# An antibody interface on the phosphocarrier protein HPr

HPr is a small bacterial protein that relays phosphate during sugar uptake, and this one came from Eubacteriales. The site spanned its N-terminal strand and neighbouring strands, an acidic loop, and the helix following that loop.

Target sequence: MISRTVTVNNNYGLHARPATFFIQKANSYKSSIWVDKDERRVNAKSLLGVLSLGIEKGMEITLIADGEDESVALDGLAALIETGFNE

Starting antibody Fv: VH: QVQLVESGPEMRKPGESLKISCKTSGYTFKNIHIAWVRQLPGKGLQWMGIIYPGESPARYHPSVQGHVTMSTDSSLTTAYLQWSSLKASDTGIYYCARLNTGPEKSNVLDSWGQGTLVTVSS VL: DIQLTQSPDSLAVSLGERATINCKSSQSLFYSPLNKNYLAWYQHKSGQPPKLLFFWASIRASGVSDRFSGSGSGTDFTLTIDNLQAEDVALYYCQHYYLSPNNFGQGTKLEIK

The two are predicted to dock like this:
């Protein structure tokens, strides 16, 4: 299990289309993946879970992955967030 | 600046227990990932596993699964490697190292302890 | 598990010459979405802990001499040491961090000829 803290910098945060791209990317990995915000942890592969965190621009979140591909999973998801979900 | 200071050399007999430590400083312990790497006599470096502080279990290399236990104590900012029953084949040098998971995008062992010599003989 | 095989197991090179160490992976370490190779190199001198030399195959770690270079992609990687110095006598290891477990290669011993 490994984790990485990232700052969400896109205008919409993890809502609507960005949230859909995020959970689609998360589901492409074999690892179990979570998003932690303010001591609340949700399944990163669940759209409703991710939306429930209310993640907006400027917020800091922690990505957590556990599995054989945990390294590429965290790197891929962190890059998606850092690039503003491909824009 | 991250520093990792390991416990001193240990001498034991086969069948005895042992717990060695890796005290960390210069980083927030709850965000630090510790790998254990060993070098057995006449062998190269072997990745043994990784632990993340908290309630999550360690991930072990299959060759040491069930033989060693990795743990942490956040109040002491310390990671541990322990055996309930040592074998002579456990003789070697044991390193702790930080896995860098920061924004610089490396997942590599960039800070190392000085190593703990463990000698197991009759 | 991904296995790493280094070649040669040992080599002796004259001072001022070039040393070349190869690392071959049983699977590709290239992650195309990020254009990254999940390979690192380490130097291990007697009596010292291992030292990180390169990550992402070719990115030099802080404090590593420009005489060292890392190259390669996919399954084949190379560590090159130009203008060999006496202080370069060490064991050298590749390691992958693509999948768990994060295995090391068997190591290459570098000596002065």
């Amino acid at each position: 299990m490994i984790s990485r803290t990232v700052t969400v910098n896109n205008n919409y945060g993890l809502h609507a289309r960005p949230a859909t791209f995020f959970i689609q990317k998360a589901n492409s990995y074999k690892s179990s993946i979570w998003v932690d915000k303010d001591e609340r942890r949700v399944n990163a592969k669940s759209l409703l879970g991710v939306l429930s965190l209310g993640i907006e621009k400027g917020m800091e979140i922690t990505l957590i992955a556990d599995g054989e591909d945990e390294s590429v999973a965290l790197d891929g998801l962190a890059a998606l967030i850092e690039t503003g979900f491909n824009e | 600046q991250v520093q990792l200071v390991e416990s001193g050399p240990e001498m034991r007999k086969p069948g005895e227990s042992l717990k060695i430590s890796c005290k960390t400083s210069g980083y927030t312990f709850k965000n630090i990932h510790i790998a254990w790497v060993r070098q057995l006599p006449g062998k190269g470096l072997q990745w043994m596993g990784i632990i993340y502080p908290g309630e999550s279990p360690a991930r072990y290399h299959p060759s040491v699964q069930g033989h060693v236990t990795m743990s942490t104590d956040s109040s002491l900012t310390t990671a541990y490697l322990q055996w309930s029953s040592l074998k002579a084949s456990d003789t070697g040098i044991y390193y702790c190292a930080r896995l860098n998971t920061g924004p610089e995008k490396s997942n590599v062992l960039d800070s190392w302890g000085q190593g703990t010599l463990v000698t197991v003989s009759s | 598990d991904i296995q790493l095989t280094q070649s040669p197991d040992s080599l002796a090179v004259s001072l001022g010459e070039r040393a070349t160490i190869n690392c071959k992976s049983s699977q590709s370490l290239f992650y195309s979405p990020l254009n990254k190779n999940y390979l690192a190199w380490y130097q291990h001198k007697s009596g010292q802990p291992p030292k990180l030399l390169f990550f992402w195959a070719s990115i030099r770690a802080s404090g590593v001499s420009d005489r060292f270079s890392g190259s390669g992609s996919g399954t084949d990687f190379t560590l090159t040491i130009d203008n060999l110095q006496a202080e370069d006598v060490a064991l050298y290891y590749c390691q992958h961090y693509y999948l768990s477990p994060n295995n090391f290669g068997q190591g290459t011993k570098l000596e002065i000829k």

Binder residues are marked HC (heavy chain) or LC (light chain) and numbered sequentially along each chain; unmarked residues belong to the target. All structures and binding effects here were computed, not measured. Each variant was compared with the parent sequence, meaning the best design up to that point.

## Around the Asp75 helix

LC Y38K had a strongly negative predicted effect. The CDR-L1 tyrosine had rested against Ser71, Val72 and Asp75 and hydrogen-bonded to Asp75. With lysine, the complex could not be modelled reliably. A charge complementary to Asp75 was apparently no substitute for the ring and its hydroxyl.

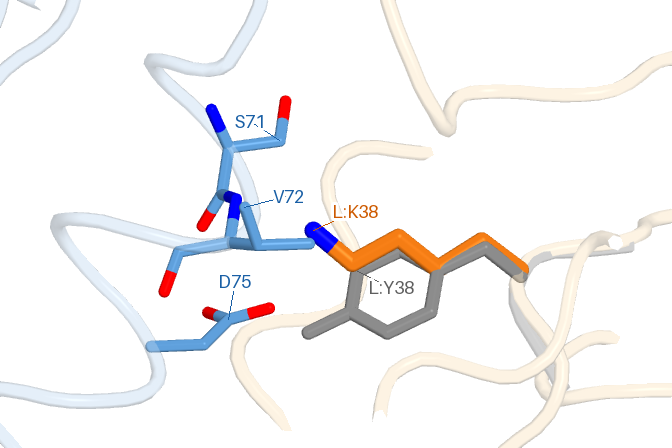
LC Y38K, overlaid on the parent's pose, near Ser71, Val72 and Asp75, with the old side chain gray, the new one orange and target residues blue. Each close-up shows one of several predicted models, with close polar atoms joined by dashes; the text counts only contacts that most of the models share.

With LC L34Q, predicted affinity fell sharply. This CDR-L1 leucine had leaned on Asp75, and the glutamine variant found no dependable binding position. Nonpolar packing may matter here even beside a charged residue.

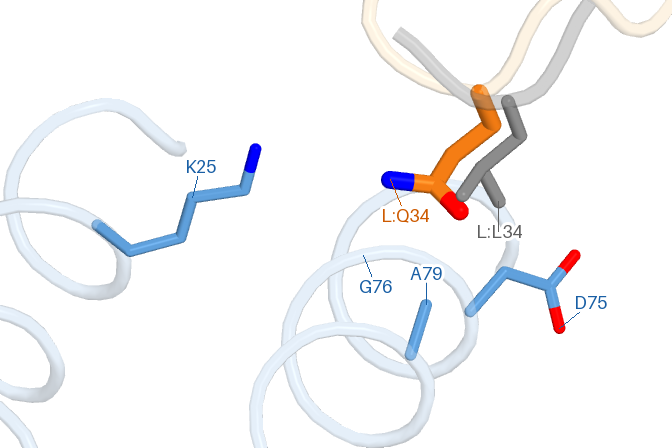
LC L34Q with Lys25, Asp75, Gly76 and Ala79.

HC N107D came out far behind in the prediction. The CDR-H3 asparagine had only grazed Arg4, Ser71 and Asp75. Aspartate hydrogen-bonded to Ser71 but brought a negative charge close to Asp75, and repulsion probably outweighed the new bond. HC Lys105 gained packing on Arg4, while HC Thr101 lost its bond to the Ser3 backbone.

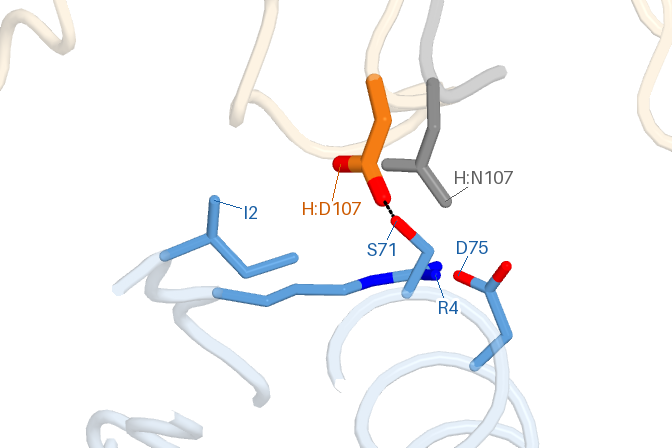
HC N107D with Ile2, Arg4, Ser71 and Asp75.

## The Glu68 loop and the N-terminal strand

LC S100G left predicted affinity essentially unchanged, and the starting design remained the parent. Glycine gave up the CDR-L3 serine's packing on Glu68 but kept the backbone-to-backbone hydrogen bond, suggesting that the main chain did the useful work.

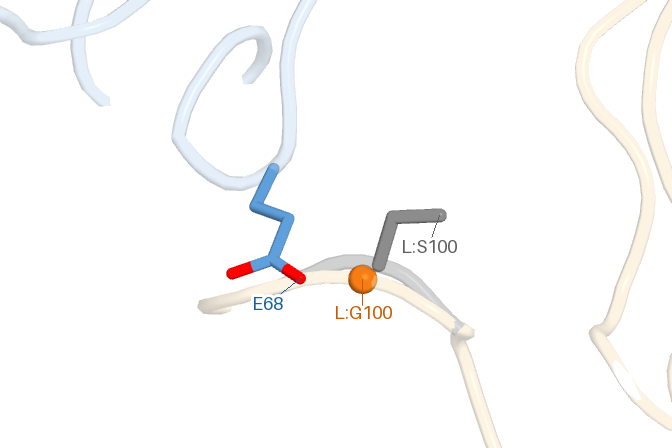
LC S100G beside Glu68.

HC Y52N was expected to enhance affinity and became the parent sequence. The CDR-H2 tyrosine had covered Met1 and Ser3 and hydrogen-bonded to Ser3. Asparagine kept only the bond, while HC Glu55 now packed against Met1 and formed a salt bridge with Arg41. The smaller, neutral side chain may have let the loop settle closer, although HC Thr101 lost its bond to the Ser3 backbone.

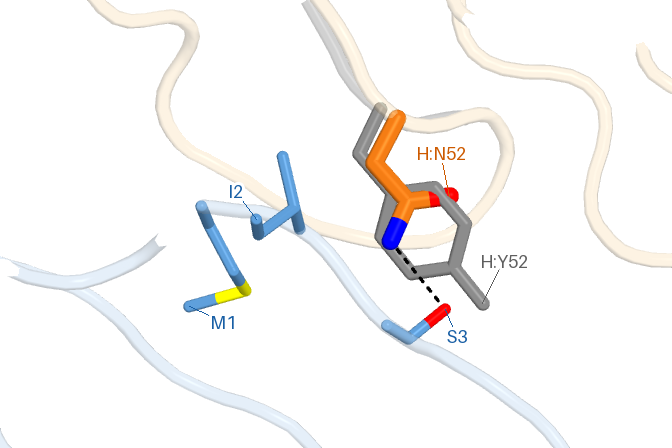
HC Y52N with Met1, Ile2 and Ser3.

Combining HC N52D/R59Y/T101N with LC Y98N made the modelled interface deteriorate severely. In the parent, HC Asn52 had bonded to Ser3, HC Arg59 had paired with Asp66 and Glu70, HC Thr101 had brushed Ser3 and Arg4, and LC Tyr98 had rested on Val72. The variant had no trustworthy pose, and no single swap could be blamed from this result.

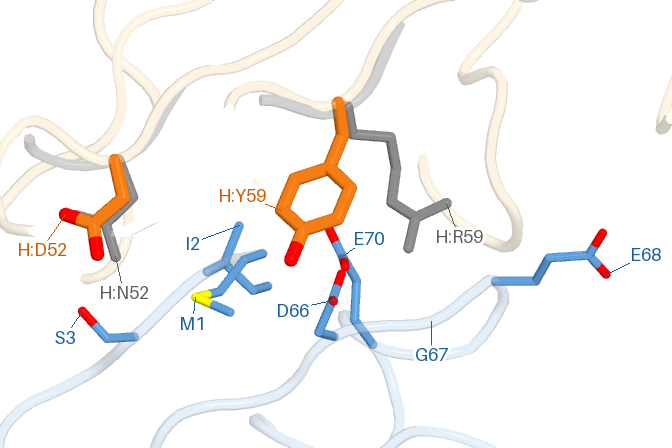
HC R59Y and N52D, overlaid on the parent's pose, with Met1 to Ser3, Asp66 to Glu68, and Glu70.

HC H33Y/I50V/P103G with LC Y97T was also expected to reduce affinity greatly. In CDR-H1, HC Tyr33 retained the histidine's Ile2 packing and Ser3 backbone bond, and traded packing on Ser3 for another hydrogen bond. HC Val50 lost a faint contact with Ile2, HC Gly103 lost one with Glu82, and LC Thr97 still skimmed Ser71. These modest changes did not explain so large a drop.

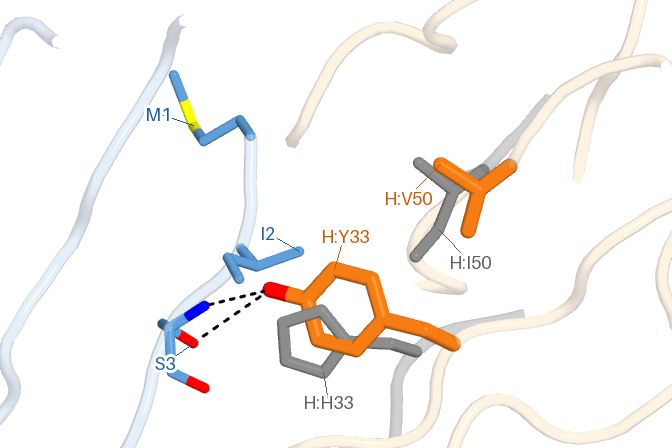
HC H33Y and I50V with Met1, Ile2 and Ser3.

## Polar contacts at Tyr29 and Ser3

Predicted affinity dropped steeply with LC Y31S. The CDR-L1 tyrosine had hydrogen-bonded to Tyr29 and packed against Val72. Serine held neither contact, presumably because it was too short to reach.

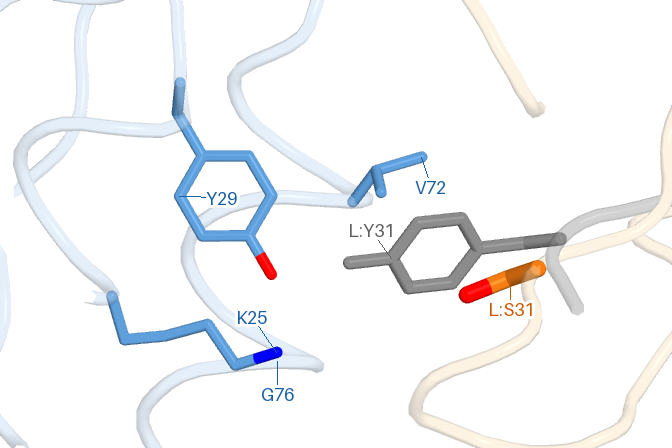
LC Y31S with Lys25, Tyr29, Val72 and Gly76.

On its own, HC N52D had a large negative predicted effect. Asparagine's bond to Ser3 gave way to glancing contacts with Met1, Ile2 and Ser3, and HC Ser106 lost a bond to Asp75. Tyrosine and asparagine can both donate a side-chain hydrogen bond, whereas charged aspartate cannot, which may explain the difference. This swap could have been enough to spoil the earlier combination containing it.

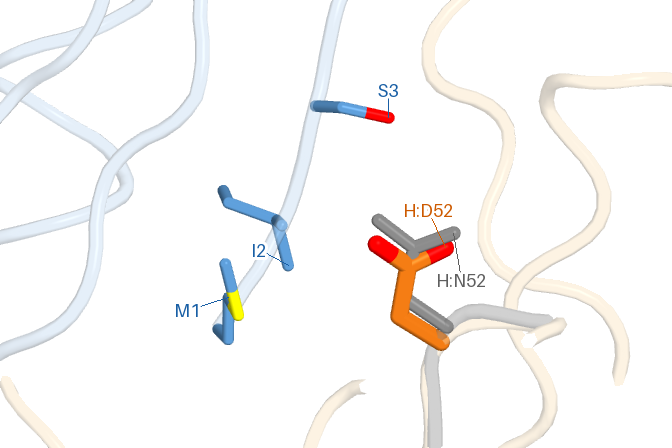
HC N52D with Met1, Ile2 and Ser3.

## CDR-L3 along the acidic loop

The modelled interface improved with LC N102R, which was carried forward. Asparagine had made no lasting contact, but arginine formed a salt bridge with Glu70 and a hydrogen bond to Ser71. Its length and positive charge seemed well suited to this acidic patch. HC Thr101 also regained its Ser3 backbone bond, and HC Pro103 packed against Arg4.

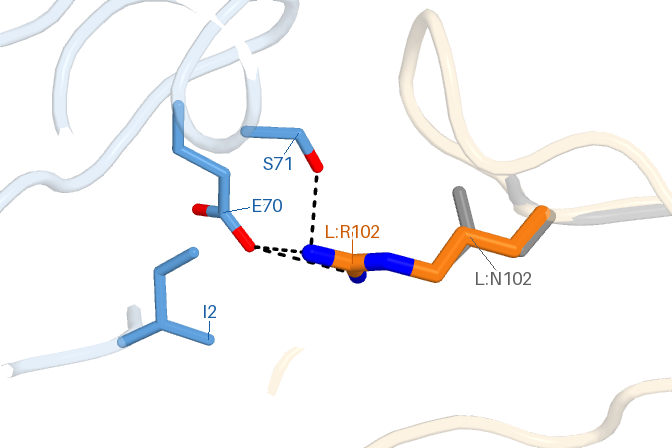
LC N102R with Ile2, Glu70 and Ser71.

LC Y98L came out level in the prediction and was not adopted. Tyrosine's packing on Val72 became light contact with Glu68, Asp69, Ser71 and Val72, so the ring appeared dispensable.

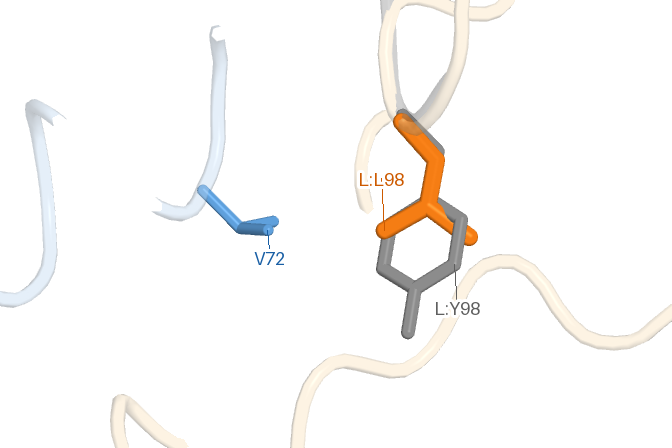
LC Y98L beside Val72.

For LC L99R, predicted affinity fell a long way. Leucine had packed against Asp69, whereas arginine only brushed Glu68 and Asp69 and formed no salt bridge. Positive charge near acidic residues seemed of little use without the geometry to pair with them.

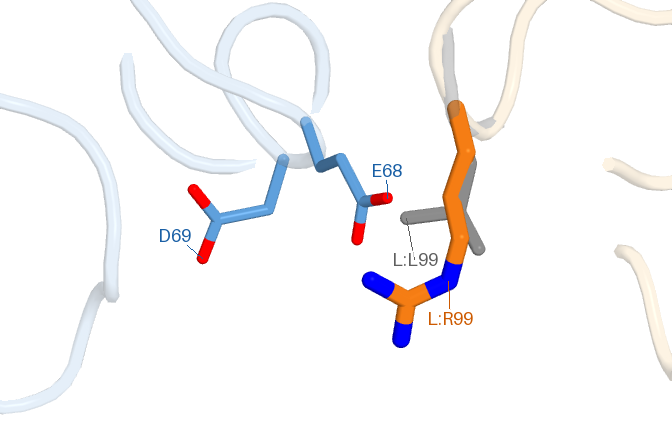
LC L99R with Glu68 and Asp69.

## CDR-H2 near Met1 and Asp66

HC P57G made no appreciable difference to predicted affinity and was set aside. Neither residue held a steady contact with the target. HC Glu55 gained packing on Ile64 and HC Asn107 a bond to Asp75, while HC Ser56 left Met1.

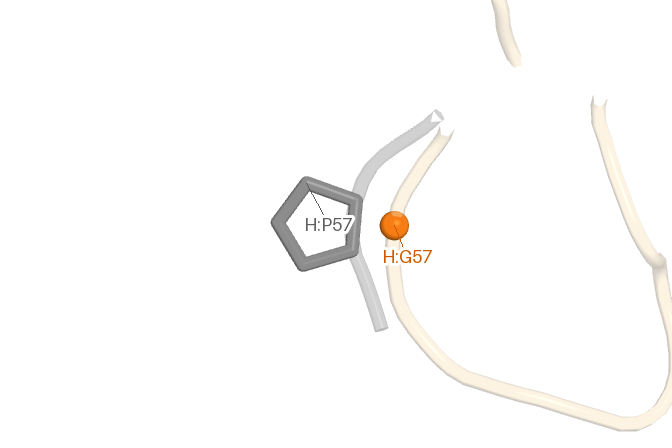
HC P57G, with no target residue near enough to draw.

The predicted effect of HC S56T was likewise neutral. Threonine lost serine's packing on Met1, a contact that apparently contributed little.

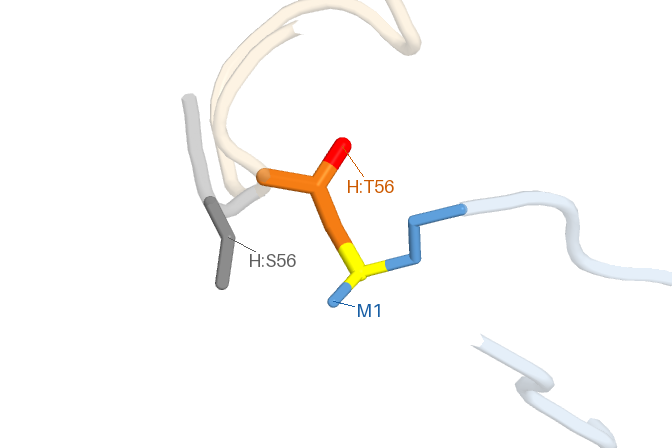
HC S56T beside Met1.

With HC R59K, predicted affinity held steady, and the parent stayed in place. Arginine had bridged Asp66 and Glu70 and rested on Gly67. Lysine kept only the Asp66 salt bridge, and HC Ser56 lost contact with Met1. One charge pair may have sufficed here.

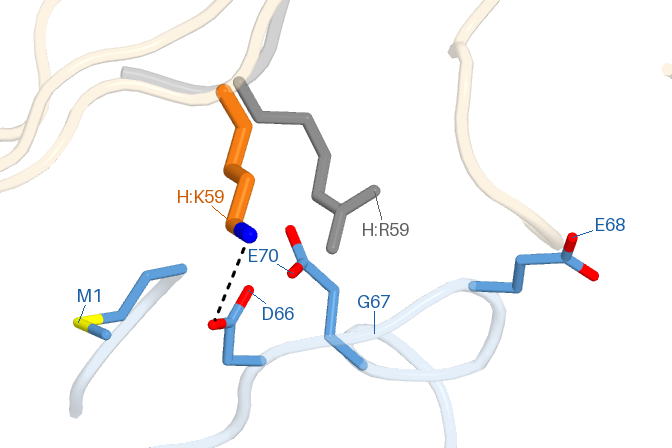
HC R59K with Met1, Asp66, Gly67, Glu68 and Glu70.

## Side chains facing Val72 and the first strand

LC Y31F came out behind in the prediction, though less so than serine had. Phenylalanine packed against Tyr29, Val72 and Gly76 but could not hydrogen-bond to Tyr29. Together, the two variants suggested that both the ring and its hydroxyl contributed.

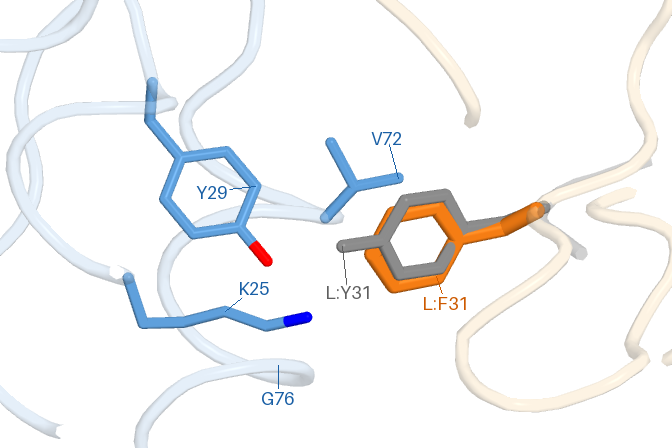
LC Y31F with Lys25, Tyr29, Val72 and Gly76.

HC L99Y was expected to reduce affinity substantially. The CDR-H3 leucine had just reached Ile2, and tyrosine made no stable target contact. Packing appeared on Ile2, Glu70 and Tyr29 from other residues, but HC Glu55 left Met1, HC Pro103 left Arg4, and HC Thr101 lost its Ser3 backbone bond. The larger ring may have displaced the surrounding loops.

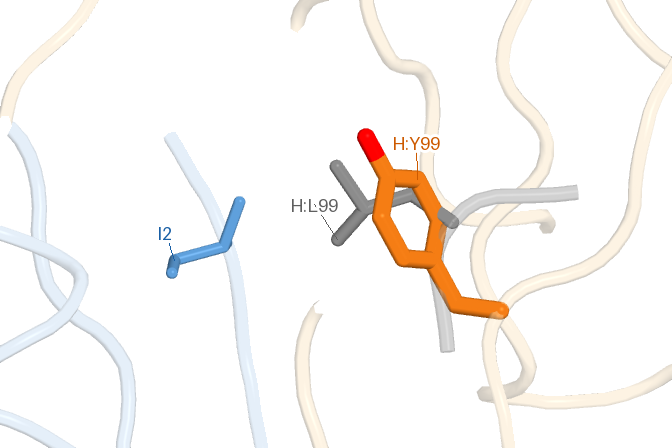
HC L99Y beside Ile2.

Predicted affinity rose with HC P53L/P57G/P103K plus LC Y98L, and all four were kept. HC Lys103 retained proline's packing on Arg4 and added Glu82. HC Leu53 stayed clear of the target, HC Gly57 grazed Met1, and LC Leu98 loosened the contact with Val72. HC Ser56 left Met1, while HC Asn31 newly packed on Ser3 and Arg4 and bonded to Thr5. HC P57G and LC Y98L had each been neutral alone, but the gain could not be assigned to any one swap.

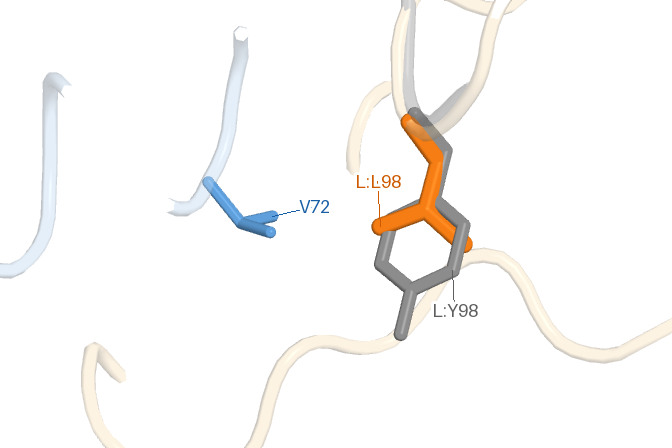
LC Y98L, one swap in the combination, beside Val72.

## What the predictions favored on HPr

The best design carried HC Y52N/P53L/P57G/P103K and LC Y98L/N102R. It had a confidently modelled interface and came out far ahead of the start in the prediction.

Final sequence: VH: QVQLVESGPEMRKPGESLKISCKTSGYTFKNIHIAWVRQLPGKGLQWMGIINLGESGARYHPSVQGHVTMSTDSSLTTAYLQWSSLKASDTGIYYCARLNTGKEKSNVLDSWGQGTLVTVSS VL: DIQLTQSPDSLAVSLGERATINCKSSQSLFYSPLNKNYLAWYQHKSGQPPKLLFFWASIRASGVSDRFSGSGSGTDFTLTIDNLQAEDVALYYCQHYLLSPRNFGQGTKLEIK

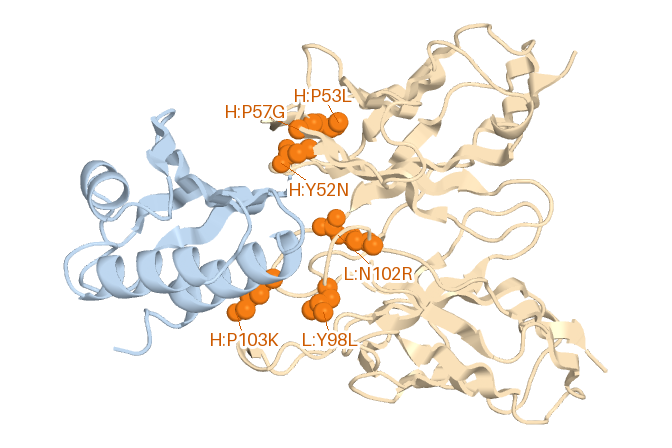
The final complex, with HPr pale blue, the binder pale orange and side chains differing from the start as orange spheres.

Along the N-terminal strand, the predictions favored a compact, neutral hydrogen-bond donor at HC 52, with HC Asn31, His33 and Thr101 also bonding to Ser3. At the acidic patch, they favored arginine at LC 102 for Glu70 and either arginine or lysine at HC 59 for Asp66. On the helix side, they favored tyrosines at LC 31 and 38, combining packing with bonds to Tyr29 and Asp75. Leucine was preferred at LC 34 against Asp75 and at LC 99 against the acidic loop.

LC 98 and 100 and HC 56 and 57 tolerated the swaps tried. The models argued against aspartate at HC 52 or 107, a bulky ring at HC 99, and exchanging a well-packed side chain for a positive one merely because an acidic residue lay nearby.